# Substitutions in an antibody Fv modelled against a hemerythrin-like protein

The target was the hemerythrin-like domain-containing protein of Paramagnetospirillum magneticum.

Target sequence: MAFMVAARSRPVYGVTNMEWHEMMSVGVAEFDEDHKRVIVLLTEIHEALDLRQVGRASELAAELLKLATAHTEREEVFLRRIGFPDVELVTNPQKESLTRITELVCQFDQNTVAADDAILEMRLSFIDYLLSADINYKSYVKSKGLSDC

Starting Fv, numbered sequentially along each chain: VH: DVQLQESGPSLVKPSQTLSLTCSVTGDSITSGYWSWIRKFPGNRLEYMGYVTNGGDAYYNPSLKSRISITRDTSKNQYYLDLNSVTTEDTATYYCANFQLDYWGQGTLVTVSA VL: DIVLTQSPATLSVTPGNSVSLSCRASQSDFVLLHWYQQKSHESPRLLIKYDDYLMSGIPSRFSGSGSGTDFTLSINSVETEDFGMYFCQQAVGLPYTFGGGTKLEIK

Here is the predicted structure of the unmutated complex.
């Protein structure tokens, strides 16, 4: 009876508690690491806003903006180099999200609840994108492996 | 705010091609991927496929060789063609975005002699 | 394809009581579900994304959860507008697949 606790290891799925999962990989380790950090930052901003820690939330949002800006630039260059046909479907939402984050920081201390709801919606949208392998570039990268170039 | 509307014939004869149009308003179809879904009598839903921004398509293997999904960005429309229909293709056809959070109202297509 | 089995096919309930609708997946590794409501002559309405995310504008009496291959949509204190069809949809693999539906009807 060594692991009666093993019955408690049944996965409880749900996006509100979800951290990184291997199904979110886009097949490019550099971008996977960026994506992991984005999820963590969005979760930490939510936690800070939920606790009314506006200063902490603003610091985390600044870190997110810096990471996401650099990530978007590197990712766009990569996608154009490999000939991905739908680059704007990846880059346009990211650019819109950067603008949105900038606006939300101004709302953290004025309308904390609305800002937190927006952060959670952004986190959901990002995870949704990562799980949508055929909209994101995961399937394209797989089909165009280096041996085919 | 995205809105989708299906249009096309409500009656198609067996062995013919079922052709439907989805008109998208409130956003450009180049901003996303777009799907077709159908609901059979008896409430069974089937995901049929999608078209990408670049005009490539995915088709459910259950329908391959019979299905074509295309688009016309100048009209902000995308299309379903289903070849060689039988009475088993009688269903309500829906257009939707890829994430399936925006749906058209649906159009019933009956395949009957 | 991931097969989703919904049960029961029909669920009769008196308004004010709570219900749970079941959806079971054919695979145990990494399945996430959307839940839809469809009333007569309407298109499907997304209630819940990815097991437990309640969509904006959906009443808080709706909730969802999952454990292994078993997923549940719960409605606390059913209201008369809640009667209709409910579908689960797996959201992780193509082709997307749907459960056979549960009809929620007045007892």
């Amino acid at each position: 009876m060594a692991f009666m606790v093993a019955a408690r290891s049944r996965p409880v799925y749900g996006v509100t508690n979800m951290e990184w999962h291997e199904m979110m990989s886009v097949g490019v380790a550099e971008f996977d690491e960026d994506h992991k950090r984005v999820i963590v930052l969005l979760t930490e901003i939510h936690e800070a806003l939920d606790l009314r820690q506006v200063g902490r939330a603003s610091e985390l949002a600044a870190e997110l903006l810096k990471l996401a800006t650099a990530h978007t630039e590197r990712e766009e260059v990569f996608l154009r180099r490999i000939g991905f046909p739908d680059v704007e479907l990846v880059t346009n939402p990211q650019k819109e999200s950067l603008t949105r984050i900038t606006e939300l920081v101004c709302q953290f201390d004025q309308n904390t609840v609305a800002a937190d709801d927006a952060i959670l919606e952004m986190r959901l949208s990002f995870i949704d994108y990562l799980l949508s392998a055929d909209i994101n570039y995961k399937s394209y990268v797989k089909s165009k492996g280096l041996s085919d170039c | 705010d995205v809105q989708l509307q299906e249009s096309g014939p409500s009656l198609v004869k067996p062995s013919q091609t079922l052709s439907l149009t989805c008109s998208v308003t409130g956003d450009s179809i180049t901003s996303g991927y777009w799907s077709w879904i159908r609901k059979f009598p008896g409430n069974r839903l089937e995901y049929m496929g999608y078209v990408t921004n670049g005009g490539d398509a995915y088709y459910n293997p259950s329908l391959k060789s019979r299905i074509s999904i295309t688009r016309d960005t100048s009209k902000n429309q995308y299309y379903l063609d289903l070849n060689s229909v039988t009475t088993e293709d009688t269903a309500t056809y829906y257009c939707a975005n890829f994430q399936l959070d925006y749906w058209g109202q649906g159009t019933l297509v009956t395949v009957s002699a | 394809d991931i097969v989703l089995t919904q049960s029961p096919a029909t669920l009769s309930v008196t308004p004010g009581n709570s219900v749970s609708l079941s959806c079971r997946a054919s695979q145990s590794d990494f399945v996430l579900l959307h839940w839809y409501q469809q009333k007569s002559h309407e298109s499907p309405r997304l209630l819940i994304k990815y097991d437990d995310y309640l969509m904006s504008g959906i009443p808080s009496r709706f909730s969802g959860s999952g454990s292994g291959t078993d997923f549940t949509l719960s409605i606390n204190s059913v209201e008369t507008e809640d009667f209709g069809m409910y579908f689960c949809q797996q959201a992780v693999g193509l082709p997307y697949t749907f459960g056979g539906g549960t009809k929620l009807e007045i007892k």

All structures and outcomes described here were predicted by a model, and none was measured experimentally.

## Variant 1: VH phenylalanine 98 to asparagine

VH Phe98, in CDR-H3, lay against target Ser132 and Ile135. In this binder, replacing it with asparagine greatly reduced predicted binding. The variant could not be placed reliably on the target. A small polar amide probably could not cover this helical surface as the ring had.

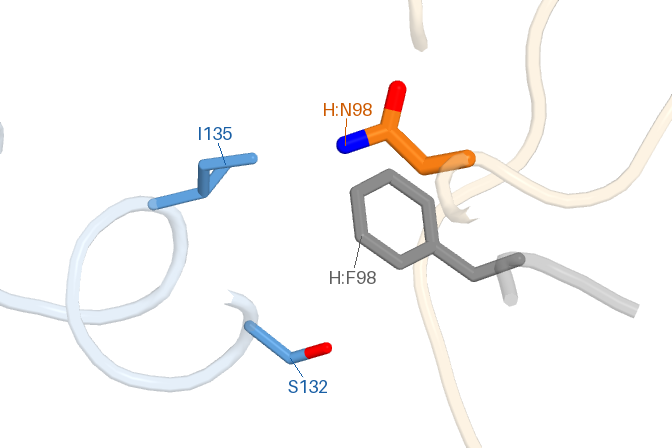
VH phenylalanine 98 (gray) to asparagine (orange), with target Ser132 and Ile135 (blue). Dashes in these pictures mark polar contacts in a single prediction; the text counts only contacts that most of the models share.

## Variant 2: VH tyrosine 58 to aspartate

VH Tyr58, in CDR-H2, had no consistent contact with the target. The change to aspartate severely hurt predicted binding and left the binding mode uncertain. No lost contact explained this, although added negative charge may have been unfavorable at a site bearing several acidic residues.

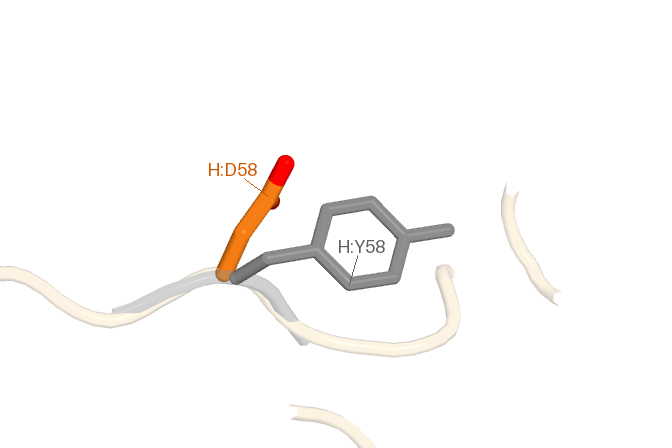
VH tyrosine 58 to aspartate, overlaid on the working design's pose, with no target residue close enough to draw.

## Variant 3: VH tyrosine 33 to arginine and VL valine 92 to leucine

VH Tyr33, in CDR-H1, hydrogen-bonded to target Asp86 and also rested against Leu89, Asp134 and Ile135. VL Val92, in CDR-L3, grazed target Met23. Arginine and leucine at these respective positions yielded a much looser predicted binder. No dependable complex emerged. Losing the tyrosine's ring and hydroxyl was a plausible cause, but neither substitution was tested alone.

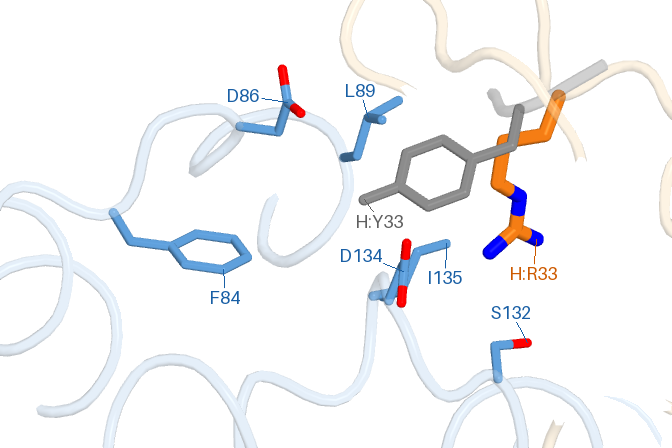
VH tyrosine 33 to arginine, with target Phe84, Asp86, Leu89, Ser132, Asp134 and Ile135.

## Variant 4: VH threonine 30 to valine

VH Thr30, in CDR-H1, made marginal contact with target Leu89. Modelling suggested that, upon substitution with valine, the binder lost affinity. Its placement became uncertain, which so slight a contact did not explain. The threonine hydroxyl may have helped shape the loop.

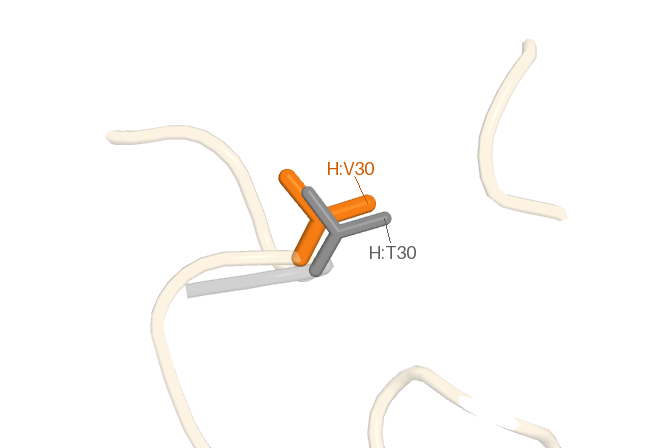
VH threonine 30 to valine, overlaid on the working design's pose, with no target residue near enough to show.

## Variant 5: VH tyrosine 50 to arginine and VL aspartate 29 to asparagine

VH Tyr50, in CDR-H2, leaned on target Asp134, while VL Asp29, in CDR-L1, brushed target Tyr13. The variant with arginine and asparagine in their places was predicted to be strongly affinity-lowering. Its geometry was too uncertain to show any pairing of the arginine with target Asp134. Lost aromatic packing may have contributed, though the two effects could not be separated.

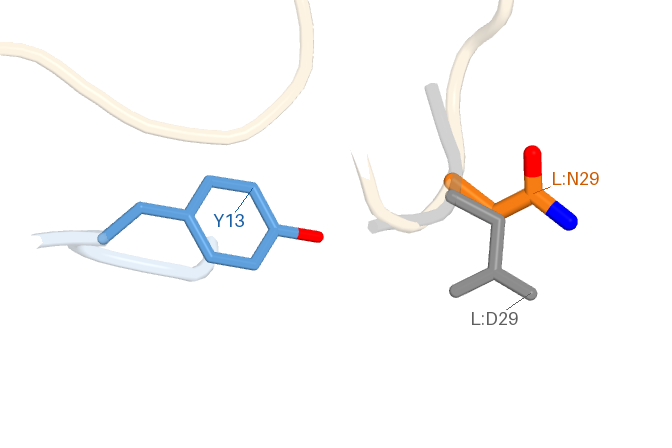
VL aspartate 29 to asparagine, overlaid on the working design's pose, with target Tyr13.

## Variant 6: VH threonine 52 to proline and VL phenylalanine 30 to valine

VH Thr52, in CDR-H2, just reached target Asp86. VL Phe30, in CDR-L1, made a backbone hydrogen bond to target Tyr13 and nestled against His21, Met23 and Leu131. In this binder, the paired substitutions to proline and valine sharply reduced predicted binding. The model found no convincing bound arrangement. Valine may have been too short to span the patch, proline may have distorted its loop, or both.

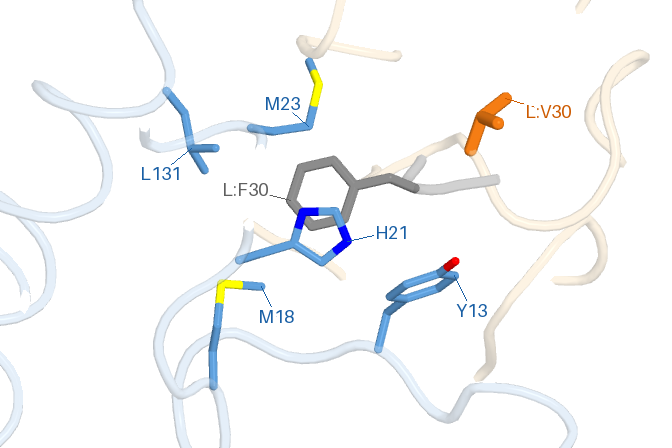
VL phenylalanine 30 to valine, overlaid on the working design's pose, with target Tyr13, Met18, His21, Met23 and Leu131.

## Variant 7: VL aspartate 52 to serine

VL Asp52, in CDR-L2, sat against target Gly14 and hydrogen-bonded to the backbone of Val15. The change to serine hurt predicted binding substantially, and no contacts could be assigned reliably. The shorter, neutral side chain probably engaged this target loop less well than the carboxylate.

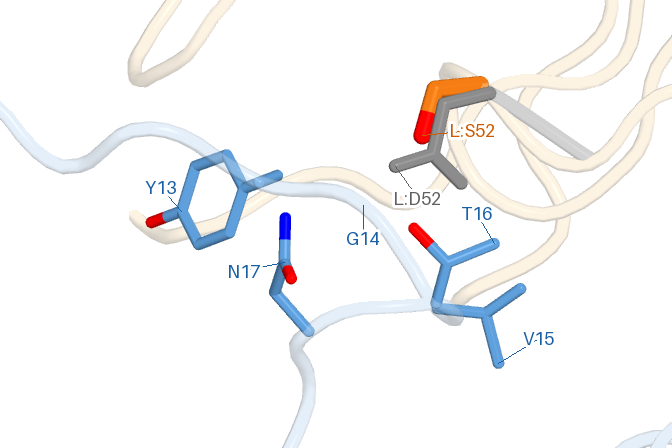
VL aspartate 52 to serine, overlaid on the working design's pose, with target Tyr13 through Asn17.

## Variant 8: VL tyrosine 53 to methionine

VL Tyr53, in CDR-L2, covered target Val15 and Leu124. Methionine at this position yielded a far looser predicted binder with an ill-defined orientation. Hydrophobicity alone was apparently insufficient, and a rigid, flat ring may have bridged the target's loop and helix better than a flexible chain.

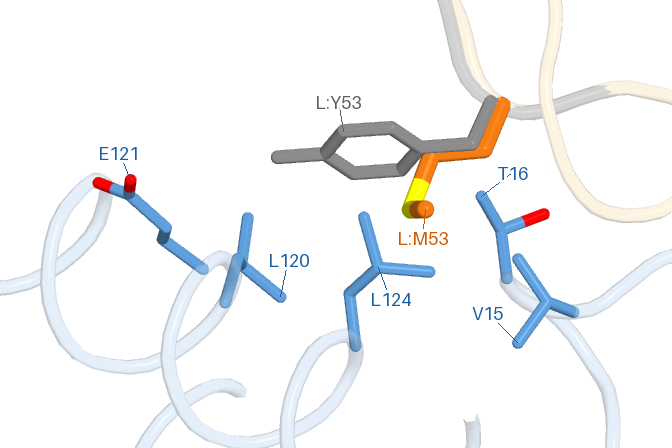
VL tyrosine 53 to methionine, overlaid on the working design's pose, with target Val15, Thr16, Leu120, Glu121 and Leu124.

## Variant 9: VL leucine 32 to isoleucine

VL Leu32, in CDR-L1, abutted target Tyr13 and Met18. Modelling suggested that, upon substitution with isoleucine, the binder lost much of its affinity. The complex was no longer well defined. Because these residues are isomers, the likely issue was shape, with isoleucine branching closer to the backbone.

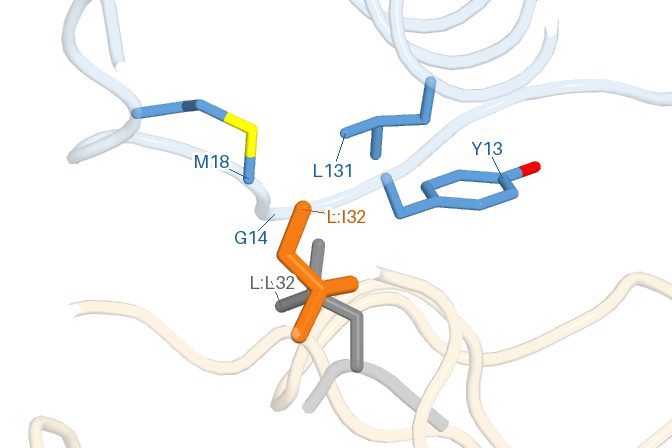
VL leucine 32 to isoleucine, with target Tyr13, Gly14, Met18 and Leu131.

## Variant 10: VH glutamine 99 to lysine

VH Gln99, in CDR-H3, lightly contacted target Asp128 and Ile135. The lysine variant was predicted to be affinity-enhancing and became the working design. VH Lys99 skimmed target Asp128 and Ser132, while VH Tyr50 shifted its packing from target Asp134 to Ile135. Positive charge near the acidic Asp128 may have helped, although the lysine formed no salt bridge. The tyrosine's more hydrophobic partner may also have contributed.

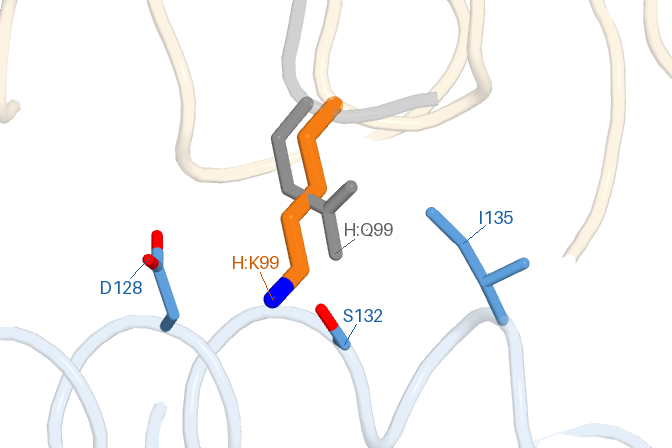
VH glutamine 99 to lysine, with target Asp128, Ser132 and Ile135.

## Variant 11: VL aspartate 29 to glutamate and VL aspartate 52 to leucine

In the working design, VL Asp29 hydrogen-bonded to target His21, and VL Asp52 to target Thr16 and the Val15 backbone. Replacing them with glutamate and leucine, respectively, greatly reduced predicted binding. No trustworthy interface was obtained. Leucine's side chain cannot form hydrogen bonds, so the result agreed with the preference for aspartate inferred from the serine variant, but the longer glutamate could also have been responsible.

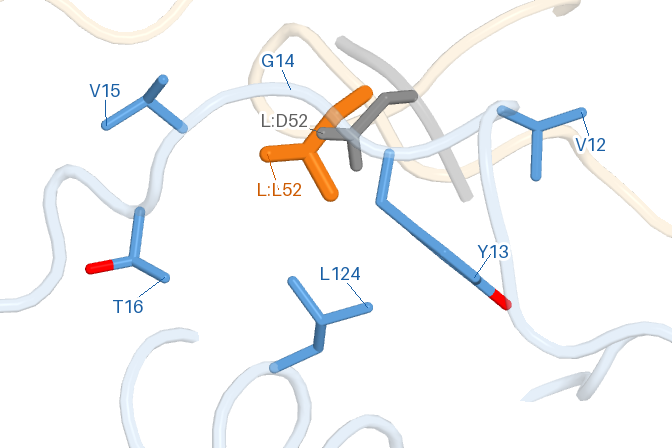
VL aspartate 52 to leucine, with target Val12 through Thr16 and Leu124.

## Variant 12: VH serine 31 to asparagine and VL glycine 93 to glutamine

VH Ser31, in CDR-H1, grazed target Leu89, and VL Gly93, in CDR-L3, had no persistent target contact. The combined change to asparagine and glutamine helped predicted binding greatly, and both joined VH Lys99 in the working design. VH Asn31 still only grazed target Leu89, and VL Gln93 found no regular partner, so the contacts did not explain the gain. Replacing a flexible glycine might have steadied CDR-L3, but neither substitution could be credited individually.

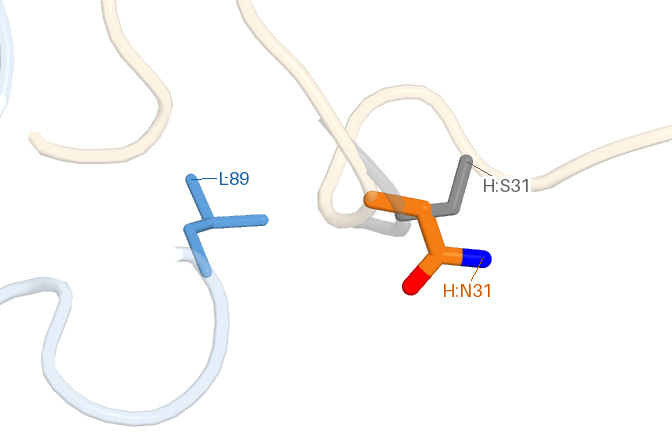
VH serine 31 to asparagine, with target Leu89.

## Variant 13: VL lysine 49 to asparagine

VL Lys49, a framework residue, lay along target Leu124 and formed a salt bridge with Asp128. Asparagine, introduced into the working design, yielded a much looser predicted binder that could not be positioned with confidence. The short, neutral amide presumably sacrificed both the charge pair and the packing of the lysine's aliphatic stem.

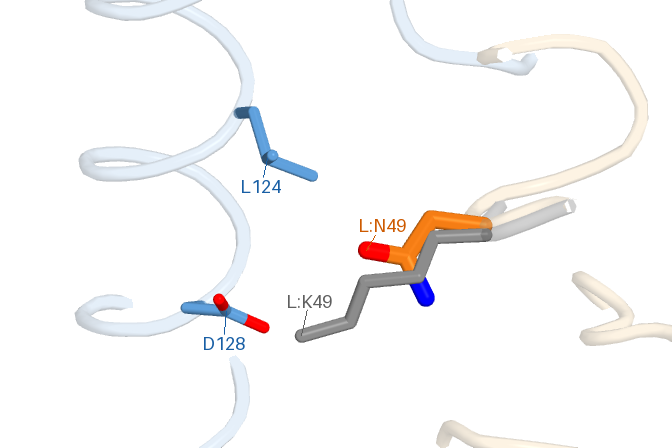
VL lysine 49 to asparagine, overlaid on the working design's pose, with target Leu124 and Asp128.

## Variant 14: VL leucine 32 to alanine

In the working design, VL Leu32 pressed against target Tyr13. Modelling suggested that, upon truncation to alanine, the binder suffered a large loss of affinity. VL Ala32 retained only a glancing contact with that tyrosine. Together with the isoleucine variant, this implied a need for both the bulk and the shape of leucine.

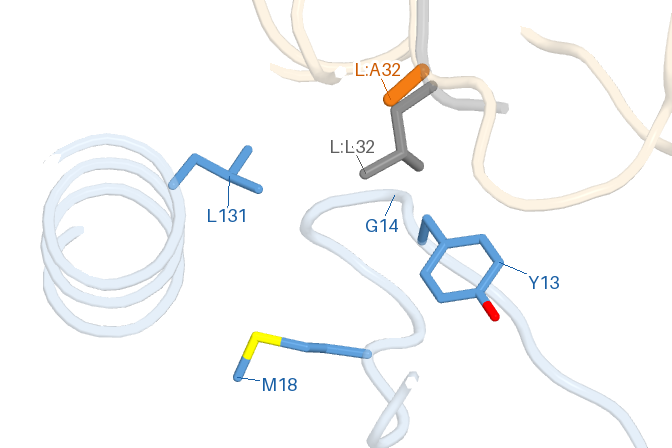
VL leucine 32 to alanine, with target Tyr13, Gly14, Met18 and Leu131.

## Variant 15: VH lysine 99 to glutamine and VL valine 92 to serine

VH Lys99 made slight contact with target Asp128 and Ser132, as did VL Val92 with target Met23 and Leu131. The variant restoring glutamine and introducing serine was predicted to be strongly affinity-lowering, and its binding mode was unresolved. The reversal probably forfeited the lysine's earlier benefit, but the serine's share of the loss was unknown.

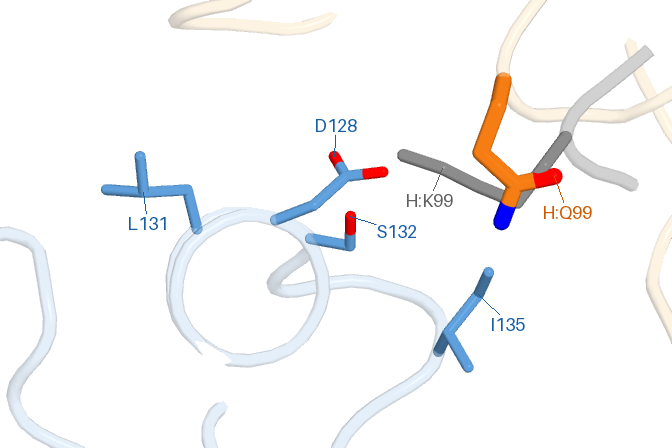
VH lysine 99 to glutamine, with target Asp128, Leu131, Ser132 and Ile135.

## The resulting design and what the predictions favored

The best design overall was variant 12, carrying VH serine 31 to asparagine, VH glutamine 99 to lysine and VL glycine 93 to glutamine. Its predicted binding was far better than that of the starting Fv, and its interface was modelled with moderate confidence.

Final sequence: VH: DVQLQESGPSLVKPSQTLSLTCSVTGDSITNGYWSWIRKFPGNRLEYMGYVTNGGDAYYNPSLKSRISITRDTSKNQYYLDLNSVTTEDTATYYCANFKLDYWGQGTLVTVSA VL: DIVLTQSPATLSVTPGNSVSLSCRASQSDFVLLHWYQQKSHESPRLLIKYDDYLMSGIPSRFSGSGSGTDFTLSINSVETEDFGMYFCQQAVQLPYTFGGGTKLEIK

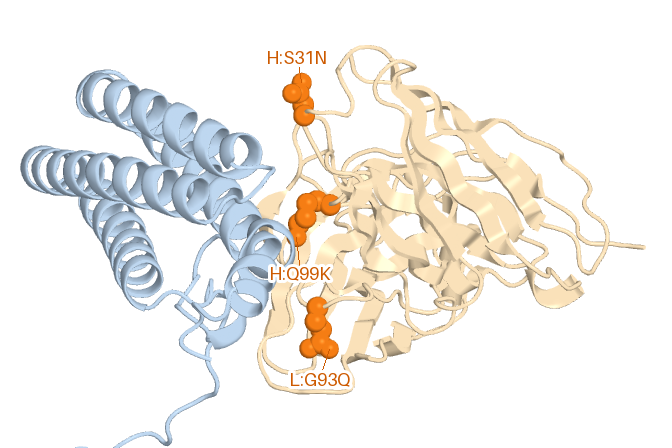
The whole final complex, with the target pale blue, the binder pale orange and the side chains that differ from the start as orange spheres.

The predictions favored aromatic side chains over the target's hydrophobic patches. Single substitutions supported VH Phe98 against target Ser132 and Ile135, and VL Tyr53 against target Val15 and Leu124. VH Tyr33 and VH Tyr50 also covered target Ile135, and VL Phe30 covered the patch around target Met23, but these were changed only alongside other residues. Two further contacts went untested: VL Tyr50, which lay across the helix from target Leu124 to Leu131 and hydrogen-bonded to Asp128, and VL Leu94, which met target Ile135.

Around the rings, the predictions favored leucine at VL 32 against target Tyr13, aspartate at VL 52 for hydrogen bonds to target Val15 and Thr16, and lysines at VL 49 and VH 99 near target Asp128. VH Asn31 and VL Gln93 were favored as a pair. The predictions disfavored removing interface rings, shrinking or reshaping VL Leu32, and neutralizing VL Lys49 or VL Asp52. They also disfavored aspartate at VH 58 and valine at VH 30, so even positions with little target contact could not be changed freely.